Designing a minibinder against YrkD

How can a small helical protein cover a surface that mixes oily side chains with charged ones? That is the problem posed by YrkD, from Bacillales, whose helices present both a hydrophobic patch and a cluster of arginines. Burying the first sheds water favorably, while burying the second is costly without polar partners.

Target sequence: MADVKNKYEYPQETKNRLKRIEGQVRGVLKMMEEDKDCKDVITQLSAARSAMDRAIGYIVAKNLETCIREAKEEGESAEELINEAVNMIVKSR

Starting binder, 92 residues: HETREEVIERLEELIEDLEDEEEENAGDMEEDEILIIEFYITFLEEVLEEAEGEDLSPDEEEEIVTSAEEIIELLEELFERLIARVEARKAQ

Predicted structure:
């Protein structure tokens, strides 16, 4: 087969999660423009980062079976892929 | 709309359900299916740790609770599909 047609699709609910995060980041920028207290700005930015971490986990979880199936079709290790997925969501930041 | 305590309880219950299924039925599962369940458990444990966090602002708490509800619903669905696949294979 010349190309795998089996590209990942991102359902609207997954994109909506990112749109909520986009709004959070825009809100932080607005706080900076209004000269809000640094502690309040950092708190809201930290909340956006945490929401992004959860979005990463959501996207990985939703696509994991597809990723594993495609990796096995190409002779790759499912265990390595899952270990990589775990590393994406474990807090080693 | 659930409270923070209700979401924590649901997270703990789902983690326990996944662990019980793995322990009781690993022999009927393929290796990658076991690894997928362990990934779900890891993800739920990360979300649980965040939900149990100290000094959350009201906005942070609301966002964590909403996110946890969505993640629980997703993983319940994915878990049910995985188990259905295992059961269908056993019936063959």

The binder meets the target with its second helix (edited here at positions 32 to 50) and its third (63 to 82). All structures and binding effects below are computed, and only experiments could confirm them. Each mutant is made from, and compared with, the best design so far. Edited residues belong to the binder, and the residues they touch belong to the target.

1. Q: Phe39 nestles among Val60, Ala61, Leu64, Ala85, Val86 and Ile89, while Glu70 forms salt bridges with Arg17 and Arg20. What does Phe39Tyr + Glu70Tyr do? A: Predicted binding is much weaker, and the edits are dropped. No reliable binding arrangement emerges, so contacts cannot tell us which edit is responsible.

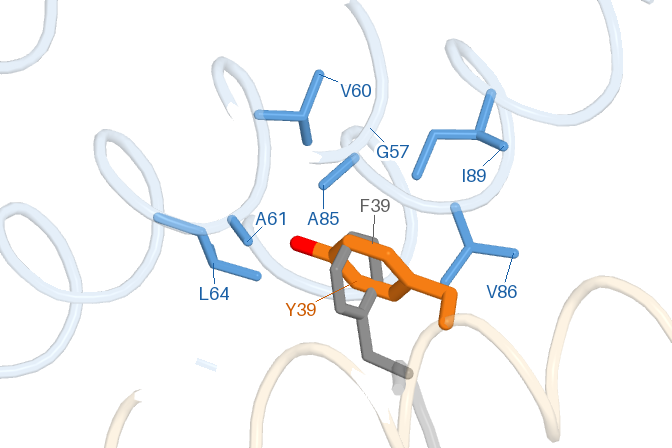
Phe39Tyr is shown near target Gly57, Val60 and Ile89, with the old side chain gray, the new one orange and target residues blue. The close-ups each come from a single predicted structure, whose polar contacts are dashed; only those that persist from model to model count as bonds in the text.

2. Q: What about Glu70Leu + Leu78Ile, replacing that same glutamate and a leucine resting on Ala61? A: This mutant is predicted to bind far worse and is set aside. Leu70 lies against Arg17, and Ile78 against Glu65. Losing two salt bridges with no replacement nearby may be the cost.

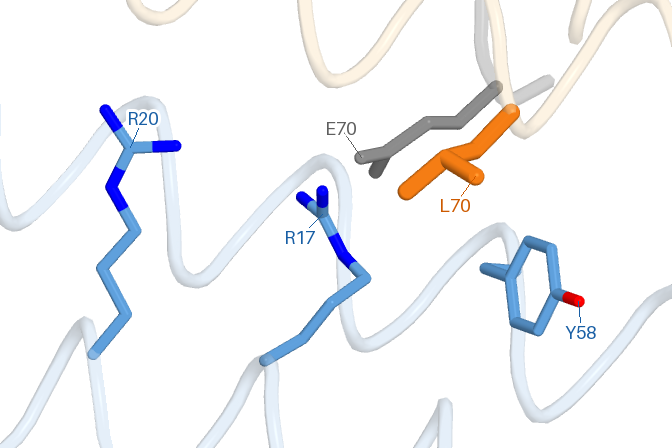
Glu70Leu is shown with target Arg17, Arg20 and Tyr58.

3. Q: How does Phe39Glu + Leu74Phe fare, given that Phe39 fills the hydrophobic patch and Leu74 touches Tyr58 and Lys62? A: Computed binding goes down sharply, and neither edit stays. The model cannot place the binder with confidence. Burying a carboxylate among oily residues is a plausible cause.

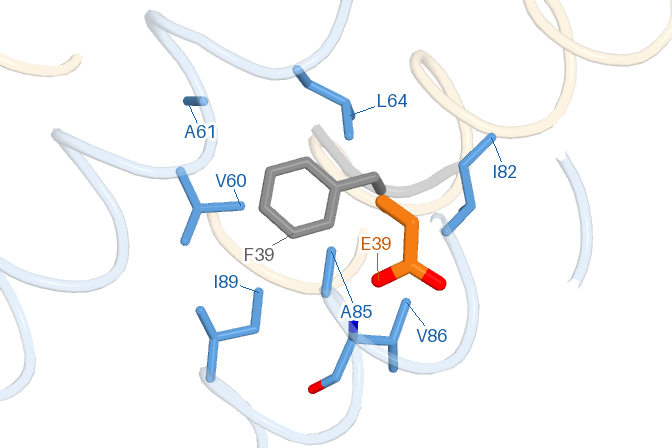
Phe39Glu is overlaid on the earlier pose, near target Val60, Leu64 and Ile89.

4. Q: Ile36 contacts Leu64 and Ile68, and Glu50 pairs with Arg54 and Lys91. What follows from Ile36Met + Glu50Leu? A: The pair is predicted to be very harmful and is discarded. The docking is too uncertain to read, though leucine cannot make salt bridges and flexible methionine may fit less snugly.

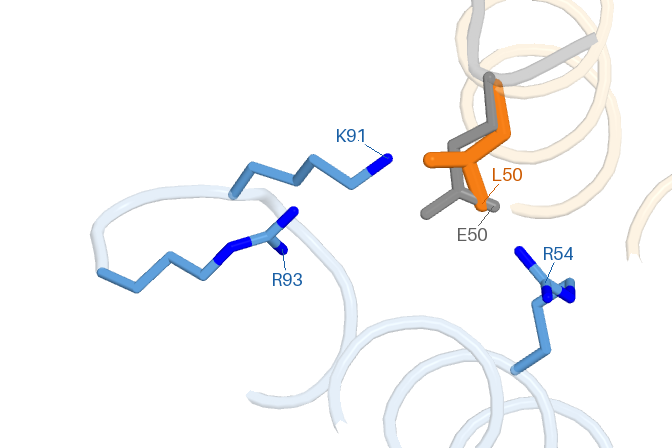
Glu50Leu is overlaid on the earlier pose, beside target Arg54 and Lys91.

5. Q: Glu46 only grazes Ile89, Val90 and Lys91, while Leu74 leans on Tyr58 and Lys62. What does Glu46Gln + Leu74Asp bring? A: Predicted binding is weaker, so the starting design stands. Gln46 remains peripheral. Asp74 hydrogen-bonds to Tyr58 but no longer reaches Lys62, and the binder's Glu50 loses its bridge to Lys91. Those losses may outweigh the new bond.

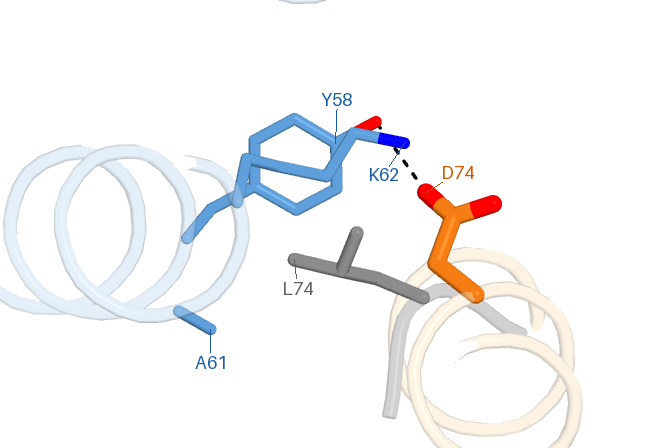
Leu74Asp is shown with target Tyr58, Ala61 and Lys62.

6. Q: What happens with Phe39Tyr + Arg81Leu, which changes the ring in the hydrophobic patch and an arginine paired with Glu65? A: It is predicted to destabilize the complex and is not kept. The binder docks differently, with Tyr39 touching only Ile89 and Leu81 brushing Ile68. The lost salt bridge may have helped position it.

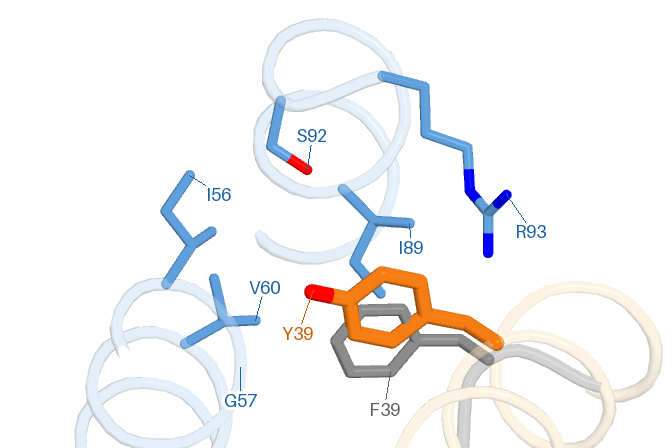
Phe39Tyr is shown near target Gly57, Val60 and Ile89, with the old binder overlaid on the new pose.

7. Q: Ile64 skims Arg54, and Ile71 presses against it. How does Ile64Asp + Ile71Tyr turn out? A: The mutant is predicted to bind much worse and is abandoned. With no trustworthy pose the cause is unclear, though swapping two isoleucines for a charge and a bulky ring could disturb the binder's own packing.

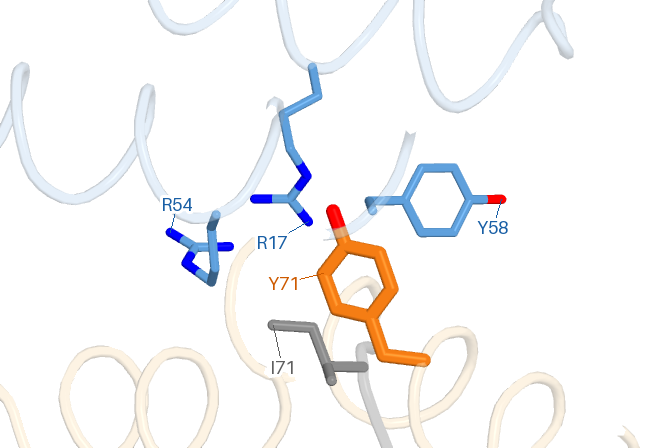
Ile71Tyr is shown with target Arg17, Arg54 and Tyr58.

8. Q: Ser67 sits against Arg54, and Glu70 bridges Arg17 and Arg20. What does Ser67Asp + Glu70Tyr do? A: Predicted binding is stronger, making this the best design so far. Asp67 forms salt bridges with Arg17, Arg20 and Arg54, and Tyr70 lies along Glu13 and Arg17. The aspartate seems to take over the glutamate's job, freeing position 70 for packing. Mutants 1 and 2 removed that charge without replacing it.

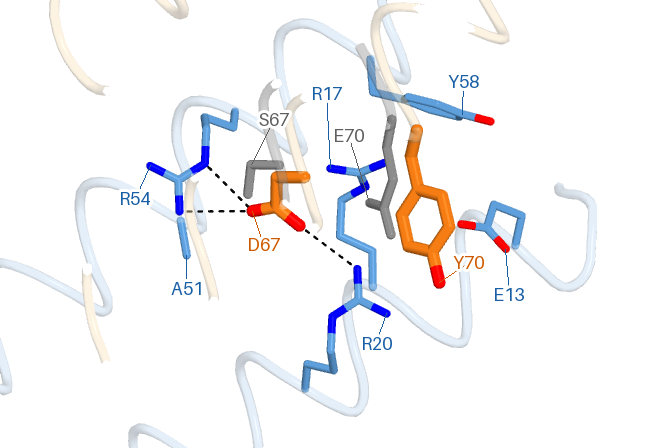
Ser67Asp + Glu70Tyr is shown with target Glu13, Arg17, Arg20 and Arg54.

9. Q: Glu22, on the first helix, has no lasting target contact, and Phe39 occupies the hydrophobic patch. What comes of Glu22Lys + Phe39Tyr? A: Computed binding goes up, and both edits carry forward. Tyr39 keeps the ring's packing and adds a hydrogen bond to the Gly57 backbone, while the binder's Tyr70 gains one to Thr14. These bonds may explain the gain, although Lys22, still away from the target, could contribute indirectly. Given mutants 1 and 6, the effect of Tyr39 apparently depends on the accompanying residues.

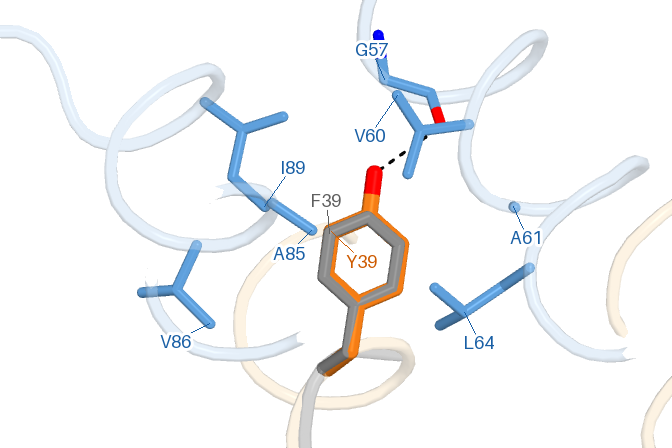
Phe39Tyr is shown with target Gly57, Val60, Ala61, Leu64 and Ile89.

10. Q: What about Ile36Tyr + Glu50Leu, where the isoleucine meets Leu64 and Ile68 and the glutamate pairs with Arg54? A: Predicted binding is far weaker, and the pair is rejected. The binder adopts another pose, with Tyr36 on Glu79 and Asn83, and Leu50 on Asp53 and Arg54. Both mutants carrying Leu50 fare poorly, suggesting the salt bridge matters, but both also change position 36.

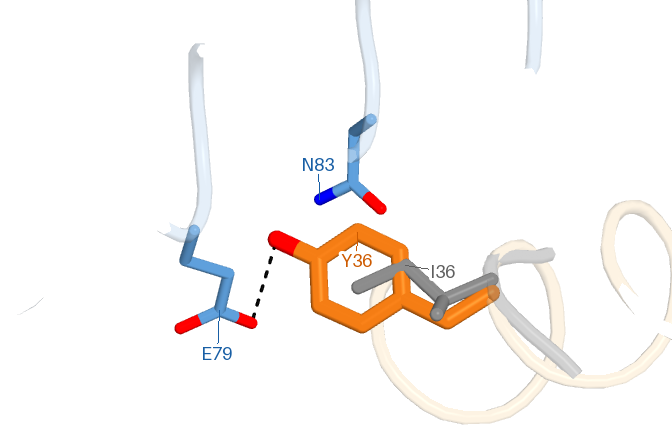
Ile36Tyr is shown near target Glu79 and Asn83, with the old binder overlaid on the new pose.

11. Q: Asp67 now bridges Arg17 and Arg54, while Leu82 hardly reaches Glu65. What is the effect of Asp67Asn + Leu82Arg? A: It is predicted to destabilize the complex severely and goes no further. No dependable pose is found. Asparagine has aspartate's shape without its charge, so lost attraction to the arginines is a likely cause, though Arg82 may share the blame.

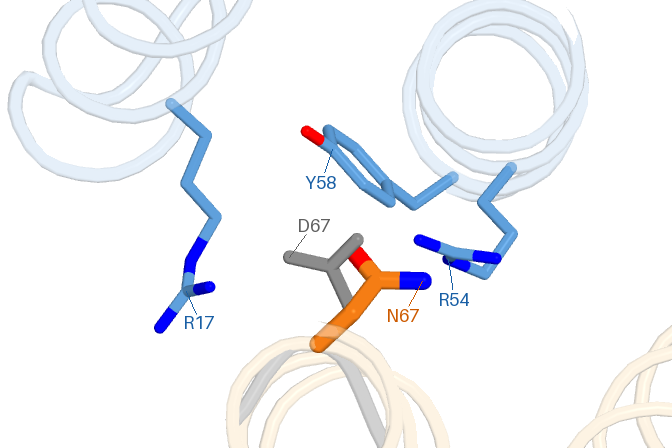
Asp67Asn is overlaid on the earlier pose, beside target Arg17, Arg54 and Tyr58.

12. Q: Glu63 hydrogen-bonds to Gln24, and Leu74 rests on Tyr58 and Lys62. How does Glu63Asp + Leu74Gln fare? A: It is predicted to bind better and becomes the best design so far. Asp63 keeps the Gln24 bond and adds a salt bridge to Arg20. Gln74 hydrogen-bonds to Lys62, which also pairs with the binder's Glu77. Both target charges gain partners, so either edit could be helping.

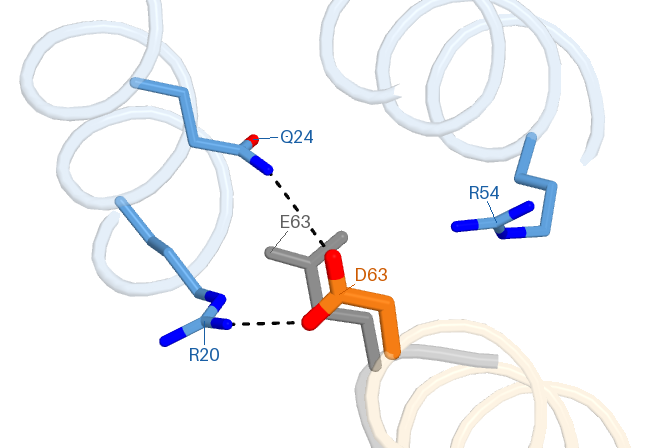
Glu63Asp is shown with target Arg20, Gln24 and Arg54.

13. Q: What does Asp63Phe + Leu82Asp do, given that Asp63 engages Arg20 and Gln24 and Leu82 just brushes Glu65? A: The pair is predicted to be harmless but no help, and is not adopted. Phe63 spreads over Arg20, Ile21, Gln24 and Ala51, while Asp82 makes no consistent contact. The binder's Glu62 picks up Arg20, which together with the new packing may offset the lost polar bonds.

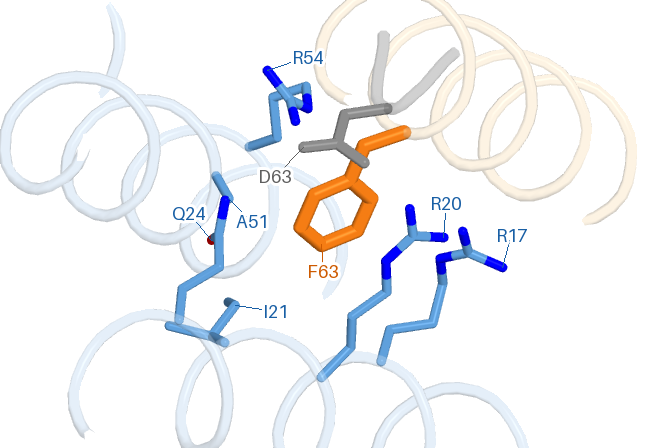
Asp63Phe is shown with target Arg20, Ile21, Gln24 and Ala51.

14. Q: Tyr70 touches Glu13, Arg17 and Tyr58 and hydrogen-bonds to Thr14, while Asp63 holds Arg20 and Gln24. What follows from Asp63Trp + Tyr70Thr? A: Computed binding drops steeply, and neither edit is retained. Trp63 packs much as phenylalanine does, but Thr70 reaches only Glu13, and the binder's polar links to Lys62 vanish. Since a ring at 63 is tolerated in mutant 13, losing Tyr70 is the likelier cause, though tryptophan's bulk may count too.

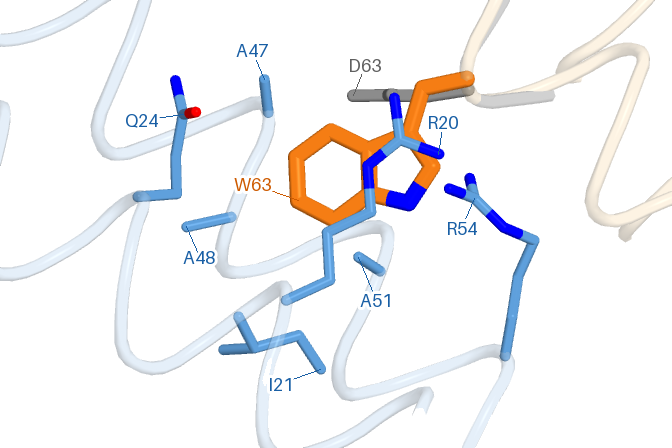
Asp63Trp is shown with target Arg20, Ile21, Gln24, Ala48 and Ala51.

15. Q: Asp32 pairs with Lys72, and Arg81 now pairs with Glu9 while lying near the like-charged Lys62. What does Asp32Glu + Arg81Ile bring? A: It is predicted to be very harmful and is left behind. The binder shifts, putting Glu32 against Asn83 and Val86, and Ile81 against Glu65 and Ile68. Both salt bridges disappear, as does the packing of the binder's Leu35, suggesting these charges help align the helices.

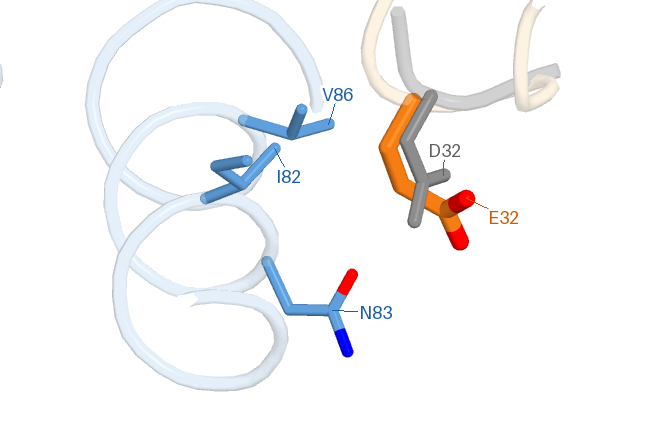
Asp32Glu is shown near target Ile82, Asn83 and Val86, with the old binder overlaid on the new pose.

16. Q: Tyr39 fills the hydrophobic patch and bonds to the Gly57 backbone, while Leu75 only skims Ala61. How does Tyr39Leu + Leu75Ala turn out? A: This mutant is predicted to bind much worse and is dropped. Leu39 keeps part of the patch but loses Gly57, Val60 and Ala61, Ala75 is out of contact, and the binder's Tyr70 leaves Thr14. The smaller side chains probably underfill the interface.

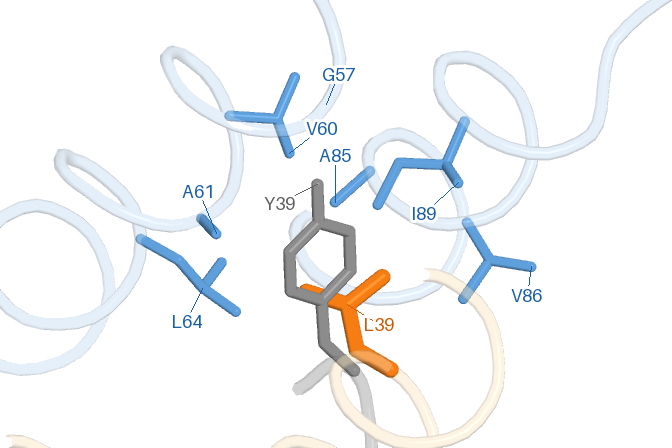
Tyr39Leu is shown with target Gly57, Val60, Leu64 and Ile89.

17. Q: Asp63 binds Arg20 and Gln24, and Leu78 lies on Ala61 and Lys62. What happens with Asp63Ala + Leu78Phe? A: Predicted binding is far weaker, so the edits are not kept. Ala63 merely grazes Arg54, Phe78 has no stable contact, and the binder's Tyr70 again leaves Thr14. Alanine offers neither aspartate's bonds nor a ring's packing, and Phe78 may fit poorly.

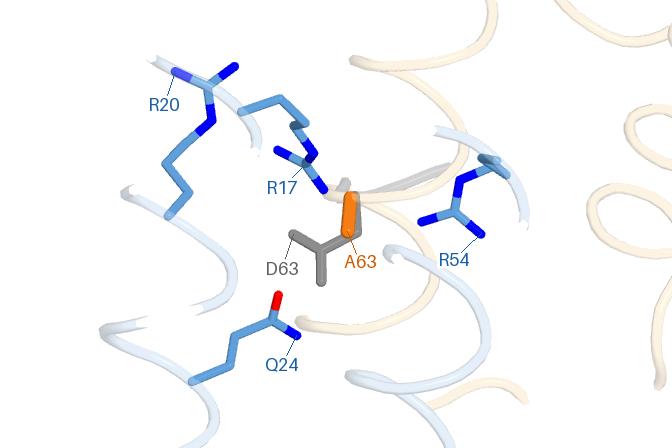
Asp63Ala is shown with target Arg17, Arg20, Gln24 and Arg54.

The overall best is mutant 12, which carries Glu22Lys + Phe39Tyr + Glu63Asp + Ser67Asp + Glu70Tyr + Leu74Gln and is predicted to bind far better than the start.

Final binder: HETREEVIERLEELIEDLEDEKEENAGDMEEDEILIIEYYITFLEEVLEEAEGEDLSPDEEEDIVTDAEYIIEQLEELFERLIARVEARKAQ

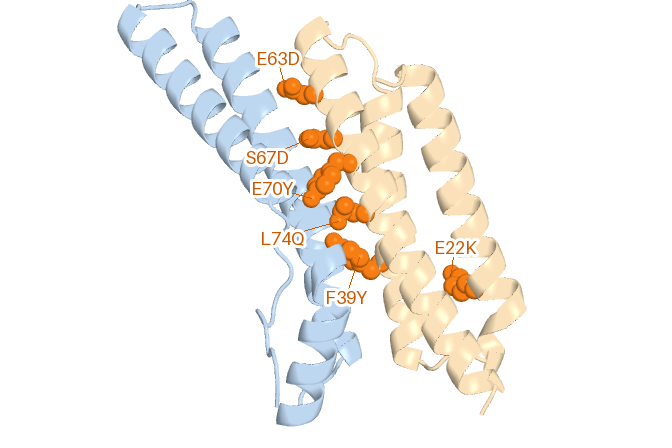
The final complex shows the target in pale blue and the binder in pale orange, with changed side chains as orange spheres.

What does YrkD want from a binder? The predictions favor an aromatic ring at binder position 39, here a tyrosine that covers the hydrophobic patch and reaches the target's Gly57 backbone, flanked by the binder's Leu35, Ile36 and Phe43. They favor carboxylates at 50 and 67 facing the target's arginines and, with Asp67 present, tyrosine at 70. Position 63 accepts aspartate or phenylalanine, glutamine at 74 suits the target's Lys62, and the binder's Asp32 and Arg81 supply outlying salt bridges. Because the edits come in pairs, these individual roles are inferences. The predictions argue against putting a charge into the hydrophobic patch, shrinking the rings at 39 and 70, or removing a salt bridge with nothing to take its place.